Engineer: This site on a Klebsiella helix-turn-helix transcriptional regulator mixes charged and greasy side chains across helices and loops. A nanobody has to cover the greasy ones without stranding the charges.

The target is: MNIKPSGELGKKLKSIRVSEGISQSVLSDLTGISISTIKKYESGIIEPGGVTLRRFTTHQSFKKYTLWLMSDETSEAAGQVAPRLNFDEGDTNEH

The starting nanobody is: QVQLVESGGGPVEAGGSLRLSCAASGRGAGRLLKAWFRQAPGKEREFLSVLLWSDGRTSIADSVKGRFTMSRDPAKITVYLQMNGLKPEDTAVYYCAATPGFDTGSYRSADFYDDWGQGTQVTVSS

The two are predicted to dock like this:
Amino acid sequence: MNIKPSGELGKKLKSIRVSEGISQSVLSDLTGISISTIKKYESGIIEPGGVTLRRFTTHQSFKKYTLWLMSDETSEAAGQVAPRLNFDEGDTNEH
Amino acid sequence: QVQLVESGGGPVEAGGSLRLSCAASGRGAGRLLKAWFRQAPGKEREFLSVLLWSDGRTSIADSVKGRFTMSRDPAKITVYLQMNGLKPEDTAVYYCAATPGFDTGSYRSADFYDDWGQGTQVTVSS
């Protein structure tokens, strides 16, 4: 019932950003969420609320992750995917 | 919260095979990355393999490539480690680990994972 303060949603949002190959600054520009708040989500200091989640689930660049973000599921038929991880890729640093 | 339970360990003769299972349950049981690590006495945890839960793709550590393979059963929310050609140096506690997403770190690092099972002992006799 209660949201566990584990940073799960923040880690998932980070996965979307890293998968898209964009910095926290670019994500801030795209979503309107301040860089400071993005850092807090990604570190798990705070959990994203419904307003934040809507900014991702309705955004043309990120709405393809909606099913996975909310349920850990994907659907090829609906164009719904998980973030891609290339097992060969190194770390993606913020710019 | 994910709970991970390893099973299938035990004694096995050198050259033998063993299949380990890790059943996930609870909220987040479908977490994005699931991995196998092992730890021999006095050693650090060693990465063995990782599976991307969304599509089943895997990566296997070079040290065990060709002998170990990782797979899943989505219906049981279970991942497996098939171990063939076992050697005494494979003796260790084998751990299942999971994380809801990835960050800037490496998926080969134990620090990358948030959830851990209790481990299952594999003992390979000569």

Numbering is sequential along each chain, not by an antibody scheme.

Analyst: Every structure and outcome here is a computed prediction, not a measurement. Each variant is compared with its parent, the best design so far.

Engineer: Take V50G with L52E in the binder's CDR2. V50 rests against target F87, which L52 only grazes. Should this bind worse than the parent?

Analyst: Yes, it is predicted to bind far worse, with no reliable pose. Stripping away valine and adding a charge probably leaves the F87 ring poorly covered.

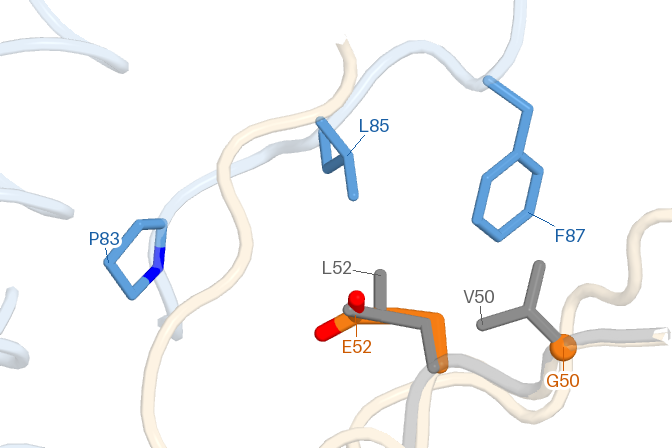
V50G and L52E are overlaid on the parent's pose near target L85 and F87, with old side chains gray, new ones orange and target residues blue. These views use one predicted model apiece and draw its polar contacts as dashes; the text counts only contacts that most of the models share.

Engineer: In CDR3, P100 lies against target E8 and K11, and G105 skims target D91. Is P100N with G105N predicted to strengthen or weaken binding?

Analyst: To weaken it greatly, and the model cannot settle on a pose. Proline restricts a backbone and glycine allows unusual turns, so either replacement could reshape the loop.

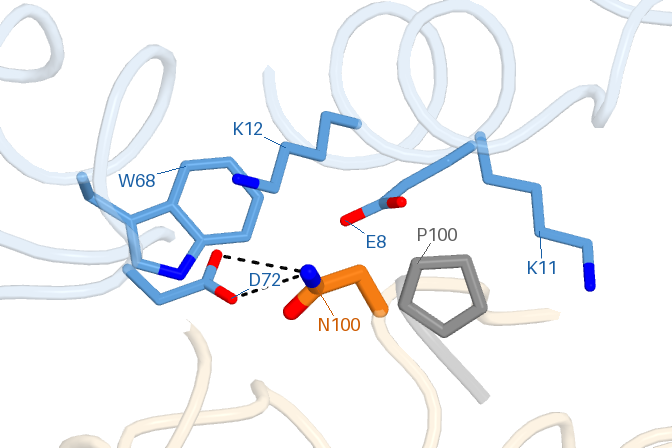
P100N is shown with target E8, K11 and K12.

Engineer: How does P100R with R108Y fare? P100 has those same contacts, and binder R108 is at the fringe of target F87.

Analyst: Far worse in the prediction, with no dependable placement. Arginine might have paired with target E8, but it also brings positive charge toward K11. Both variants lacking P100 suffer, which suggests its ring matters, though neither isolates it.

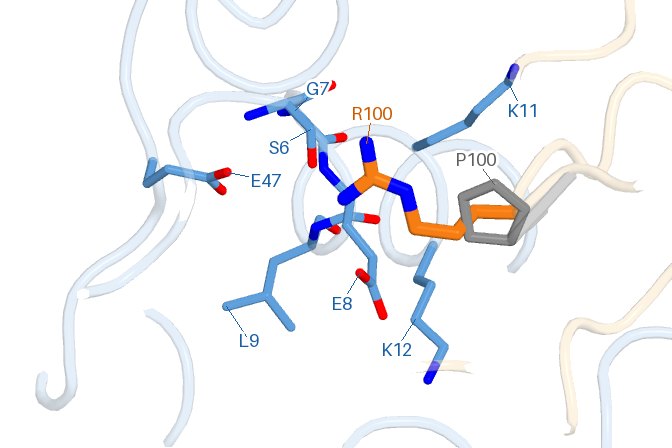
P100R is overlaid on the parent's pose near target E8, K11 and K12.

Engineer: Binder F102 nestles among target S15, V18, P83, R84 and L85, its backbone hydrogen-bonding to S15. Binder D114 forms a salt bridge with target K11. Should F102H with D114N bind worse?

Analyst: Yes, much worse is the expectation, and no trustworthy pose emerges. Histidine is more polar than the V18 and L85 patch probably prefers, and asparagine lacks the charge for a salt bridge.

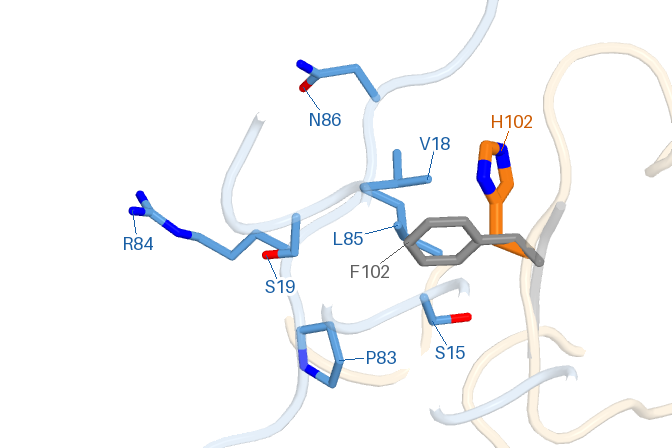
F102H is shown with target S15, V18, P83 and L85.

Engineer: What about G30S in CDR1 with G101K in CDR3? G30 just reaches target D72, and G101 brushes target K11 and S15. Stronger or weaker?

Analyst: Predicted binding is much weaker, and the pose is uncertain. Such light contacts explain little, but a lysine at 101 may crowd the helix and repel K11.

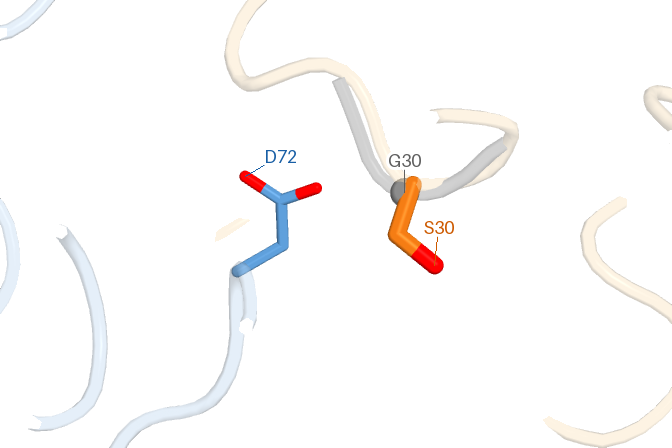
G30S is overlaid on the parent's pose near target D72.

Engineer: How does V50I with L52Q compare? V50 leans on target F87, with L52 at the ring's edge.

Analyst: It fares far worse, without a convincing modelled complex. Isoleucine may be too large for the space, or glutamine too polar beside the ring.

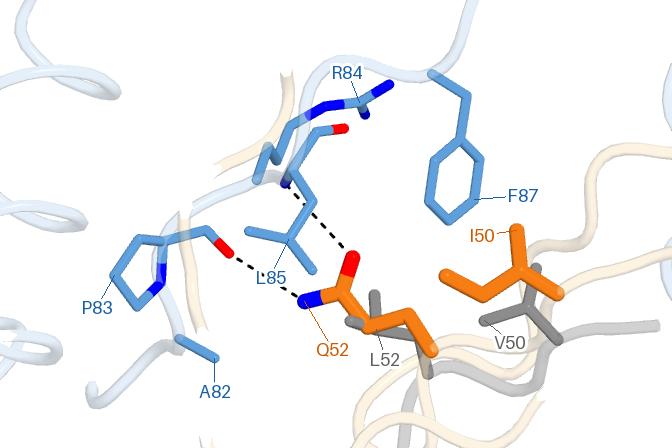
V50I and L52Q are shown with target P83, L85 and F87.

Engineer: L32 in CDR1 sits against target W68, and binder G105 lightly meets target D91. Should L32W with G105L bind worse?

Analyst: Yes, far worse by prediction, and its placement is unresolved. Both changes add considerable bulk. Tryptophan may not fit against W68, and leucine could hinder a turn that glycine permits.

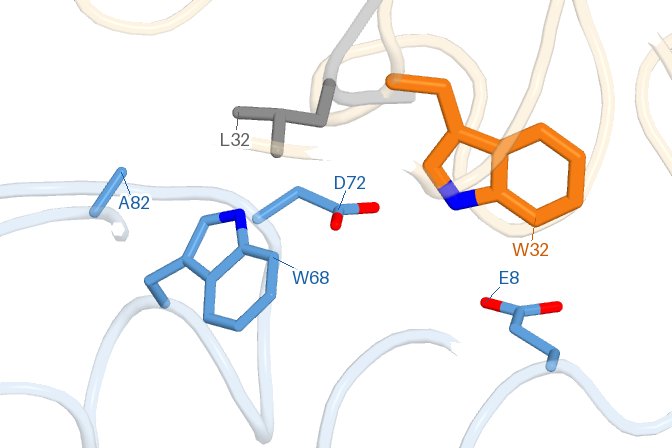
L32W is overlaid on the parent's pose near target W68 and D72.

Engineer: Binder R31 makes a salt bridge with target E8, next to L32 on target W68. Does R31H with L32V strengthen or weaken binding?

Analyst: It is predicted to weaken it sharply. V32 still meets W68, but H31 finds no steady partner and the pose shifts. Binder L33 picks up target F87, while binder T99 loses its hydrogen bond to target K11 and F102 leaves target P83. Losing the charge pair may contribute, as may the shorter valine.

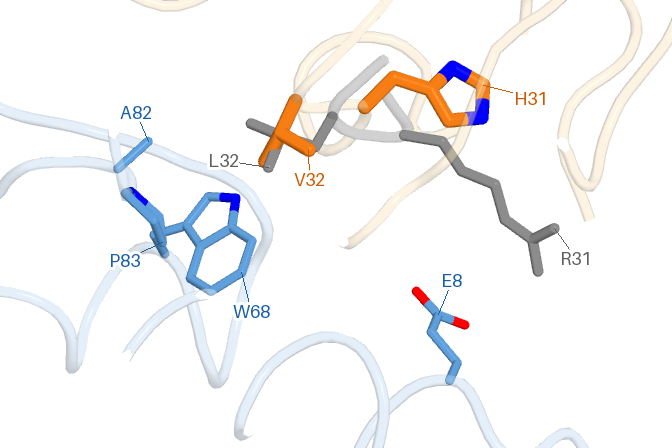
R31H and L32V are shown with target E8 and W68.

Engineer: How does T99V with F102L in CDR3 fare? T99 hydrogen-bonds to target K11, and F102 fills the patch around target V18 and L85.

Analyst: It fares better in the prediction, so both changes enter the parent. V99 only grazes K11. L102 packs against target K14, S15, V18 and L85, keeps the backbone bond to S15 and adds a backbone-to-backbone bond with K11. Binder D103 gains a backbone bond to K14, and Y107 bonds to the backbone of target D88. Binder L33 trades L85 for F87, and F112 loses its backbone bond to K11. The smaller leucine may let the loop settle against the helix, though valine's share is unknown.

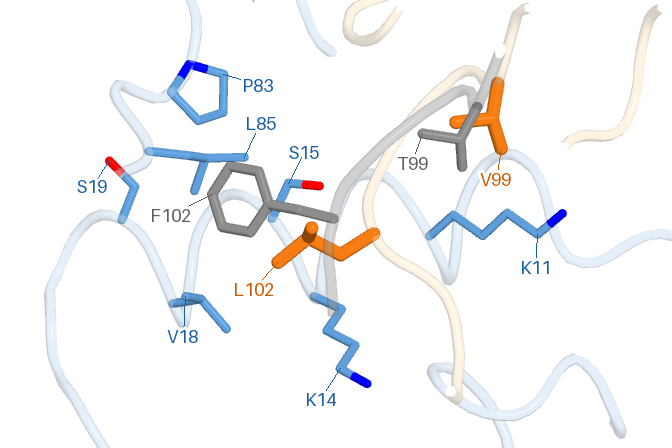
T99V and F102L are shown with target K11, K14, S15, V18 and L85.

Engineer: Binder L33 and L52 now both press on target F87. Should L33F with L52W bind worse than this parent?

Analyst: Yes, the model expects far worse binding and offers no firm pose. Aromatic rings can pack well together, but these probably overfill the space around F87.

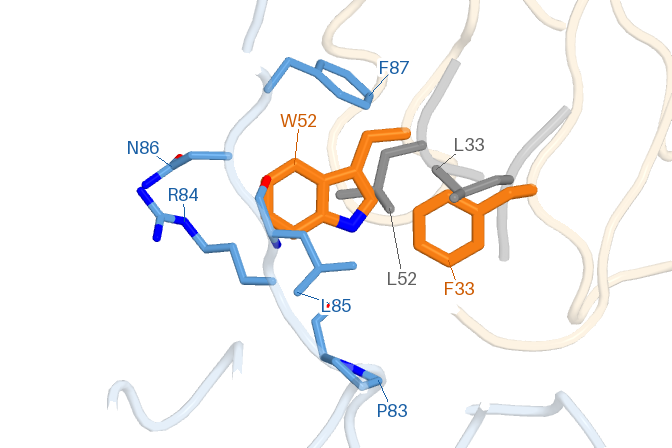
L33F and L52W are overlaid on the parent's pose near target L85 and F87.

Engineer: Consider R57S with D103G. R57 in CDR2 hydrogen-bonds to target N86 and the L85 backbone, close to the like charge of R84. Binder D103 has a salt bridge with target K11 and its backbone bond to K14. Stronger or weaker?

Analyst: Stronger, by prediction, and this becomes the parent. The pose shifts, S57 merely brushes target F87, and binder Y107 loses its bond to target D88. G103 keeps the backbone bond to K14. Glycine may relax the loop, or serine may relieve repulsion from R84. Either way, the salt bridge at 103 appears dispensable.

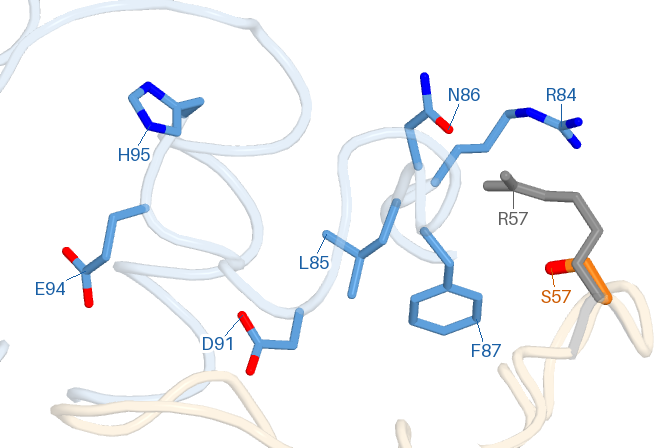
R57S is shown with target R84, L85, N86 and F87.

Engineer: How does V99D with D114N fare? Binder V99 is in slight contact with target K11, and D114 pairs with that lysine's charge.

Analyst: Far worse as modelled, with no credible pose. An acid at 99 apparently cannot substitute for the one at 114, and may be costly to bury. D114N features in both this setback and an earlier one, though never alone.

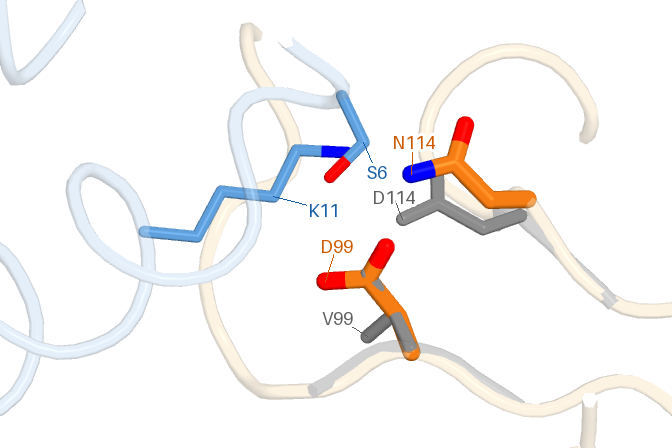
V99D and D114N are overlaid on the parent's pose near target S6 and K11.

Engineer: Now G30K with S57R, which restores the binder's arginine. G30 hardly reaches target D72, and S57 hardly reaches F87. Should it bind worse?

Analyst: No, it is predicted to bind better, and both changes carry forward. K30 packs against target E73 and forms a salt bridge with it. R57 regains its bond to the target's L85 backbone and lies against F87. The long lysine plausibly reaches an acid that glycine could not, although either change could supply the gain. Arginine's return also hints that glycine 103 drove the previous improvement.

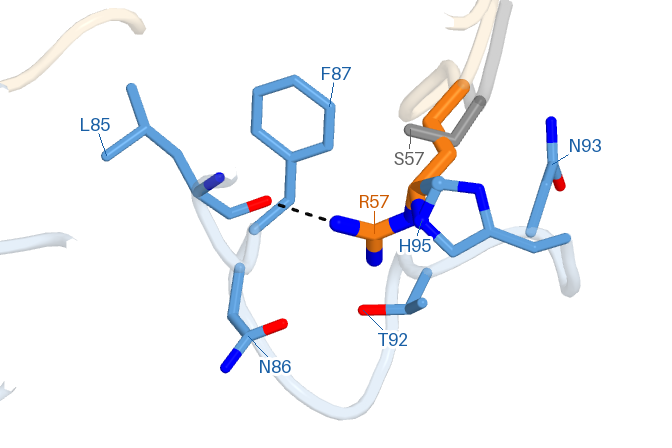
S57R is shown with target L85, N86 and F87.

Engineer: Binder G28 skims target D72, and L102 sits among target K14, S15, V18 and L85, backbone-bonded to K11 and S15. Does G28E with L102Y strengthen or weaken binding?

Analyst: It is predicted to weaken it substantially. E28 has no lasting contact. Y102 still packs on K14, V18 and L85 and reaches target N93, while binder L52 picks up target R84. But the backbone bond to K11 is gone, as it was with phenylalanine. A ring may hold the loop off the helix, and E28 may be unwelcome near acidic D72.

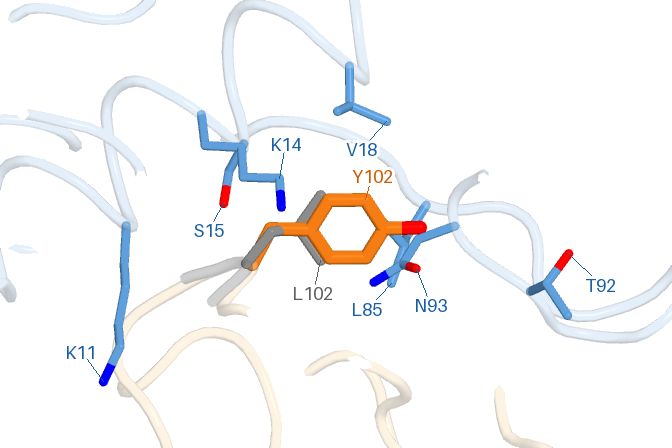
L102Y is shown with target K11, K14, V18, L85 and N93.

Engineer: How does L51Q with Y107F compare? Binder L51 is marginal to target F87. Y107 packs on that ring and, in this parent, again bonds to the target's D88 backbone.

Analyst: It fares far worse in the model, with no assured pose. Phenylalanine lacks the hydroxyl for that bond, and glutamine may disturb the nanobody's own packing.

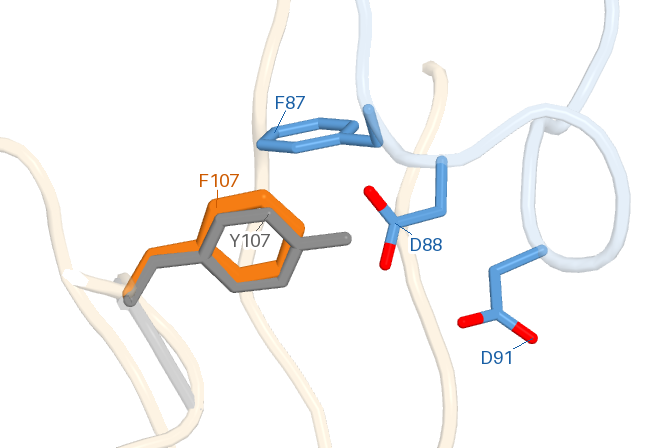
Y107F is overlaid on the parent's pose near target F87, D88 and D91.

Engineer: In CDR2, L52 rests on target F87, and S54 grazes target A82 and P83. Should L52I with S54Q bind worse?

Analyst: No, predicted binding is about the same, so the parent stays. I52 touches target L85 and F87. Q54 packs on target W68 and A82 and bonds to the D72 backbone. Binder R57 gains target R84, while L33 loses F87. Isoleucine seems a tolerable stand-in, but the added contacts bring no clear benefit.

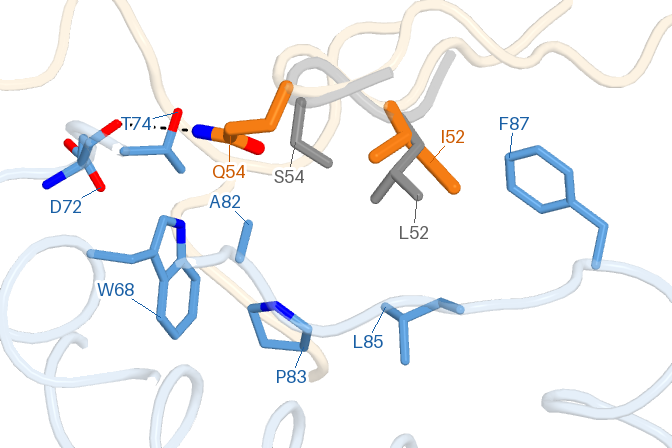
L52I and S54Q are shown with target W68, D72, A82, L85 and F87.

Engineer: And L52S with G103Y? Binder L52 covers target F87, and G103 has its backbone bond to target K14. Stronger or weaker?

Analyst: Much weaker, the model predicts. S52 still touches F87. Y103 packs against target K11 and S43 and bonds to the S43 backbone, but the K14 bond disappears. Tyrosine may displace the loop, and serine offers F87 little nonpolar surface.

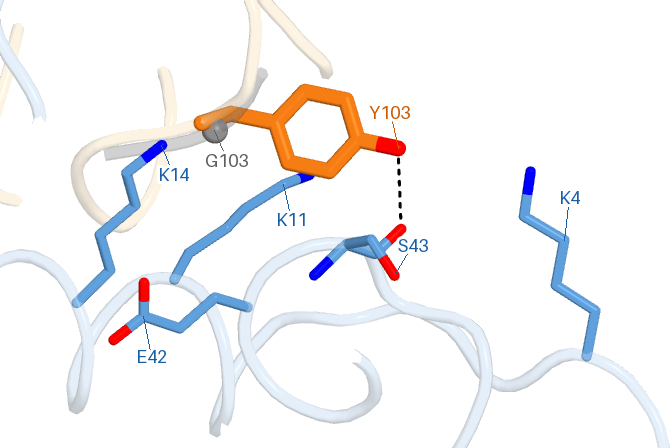
G103Y is shown with target K11, K14 and S43.

Engineer: How does R57Y with L102Q fare? Binder R57 holds the target's L85 backbone and F87, while L102 bridges the helix and L85.

Analyst: Far worse by prediction, with no well-defined pose. Glutamine puts a polar amide on a greasy patch, and tyrosine may not reproduce arginine's flexible reach.

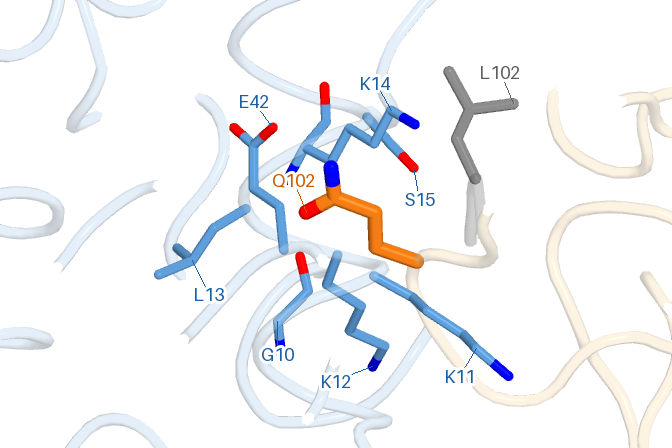
L102Q is overlaid on the parent's pose near target K11, K14 and S15.

Engineer: Binder L33 and Y107 both contact target F87, and Y107 also bonds to the D88 backbone. Should L33F with Y107D bind worse?

Analyst: Yes, far worse is expected, and the pose is unreliable. Aspartate removes a ring from F87 and puts negative charge near target D88 and D91. Phenylalanine at 33 may again crowd the site.

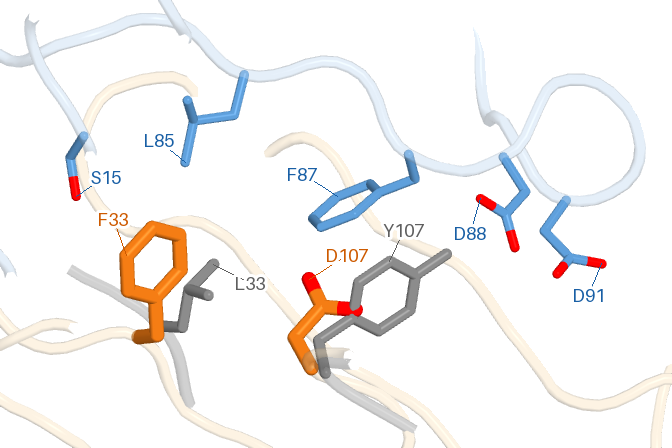
L33F and Y107D are overlaid on the parent's pose near target F87, D88 and D91.

Engineer: Which design comes out best overall?

Analyst: The one carrying G30K, T99V, F102L and D103G, with R57 restored. It is predicted to bind far better than the start, with a confidently modelled interface.

Its sequence is: QVQLVESGGGPVEAGGSLRLSCAASGRGAKRLLKAWFRQAPGKEREFLSVLLWSDGRTSIADSVKGRFTMSRDPAKITVYLQMNGLKPEDTAVYYCAAVPGLGTGSYRSADFYDDWGQGTQVTVSS

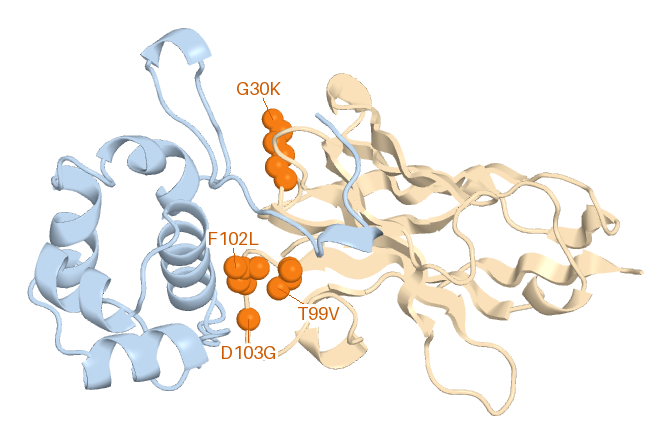
The whole final complex is shown with the target pale blue, the binder pale orange and side chains that differ from the start as orange spheres.

Engineer: So what does this target want from a binder?

Analyst: The predictions favor a close-fitting CDR3 along the target helix bearing K11, K14 and S15. In the binder, that means valine at 99, proline at 100, leucine at 102 against target V18 and L85, and glycine at 103, with backbone bonds to the helix. Target F87 is best enclosed by binder L33, V50, leucine or isoleucine at 52, R57, S59 and Y107, while L32 covers target W68. Salt bridges complete the site: binder R27 to target E8, K30 to E73, R108 to D88 and D114 to K11.

The predictions disfavor larger rings at binder 32, 33, 52 and 103, polar side chains at 52 and 102, and losing P100, Y107 or the charge at 114. Since changes came in pairs, these individual preferences remain inferences.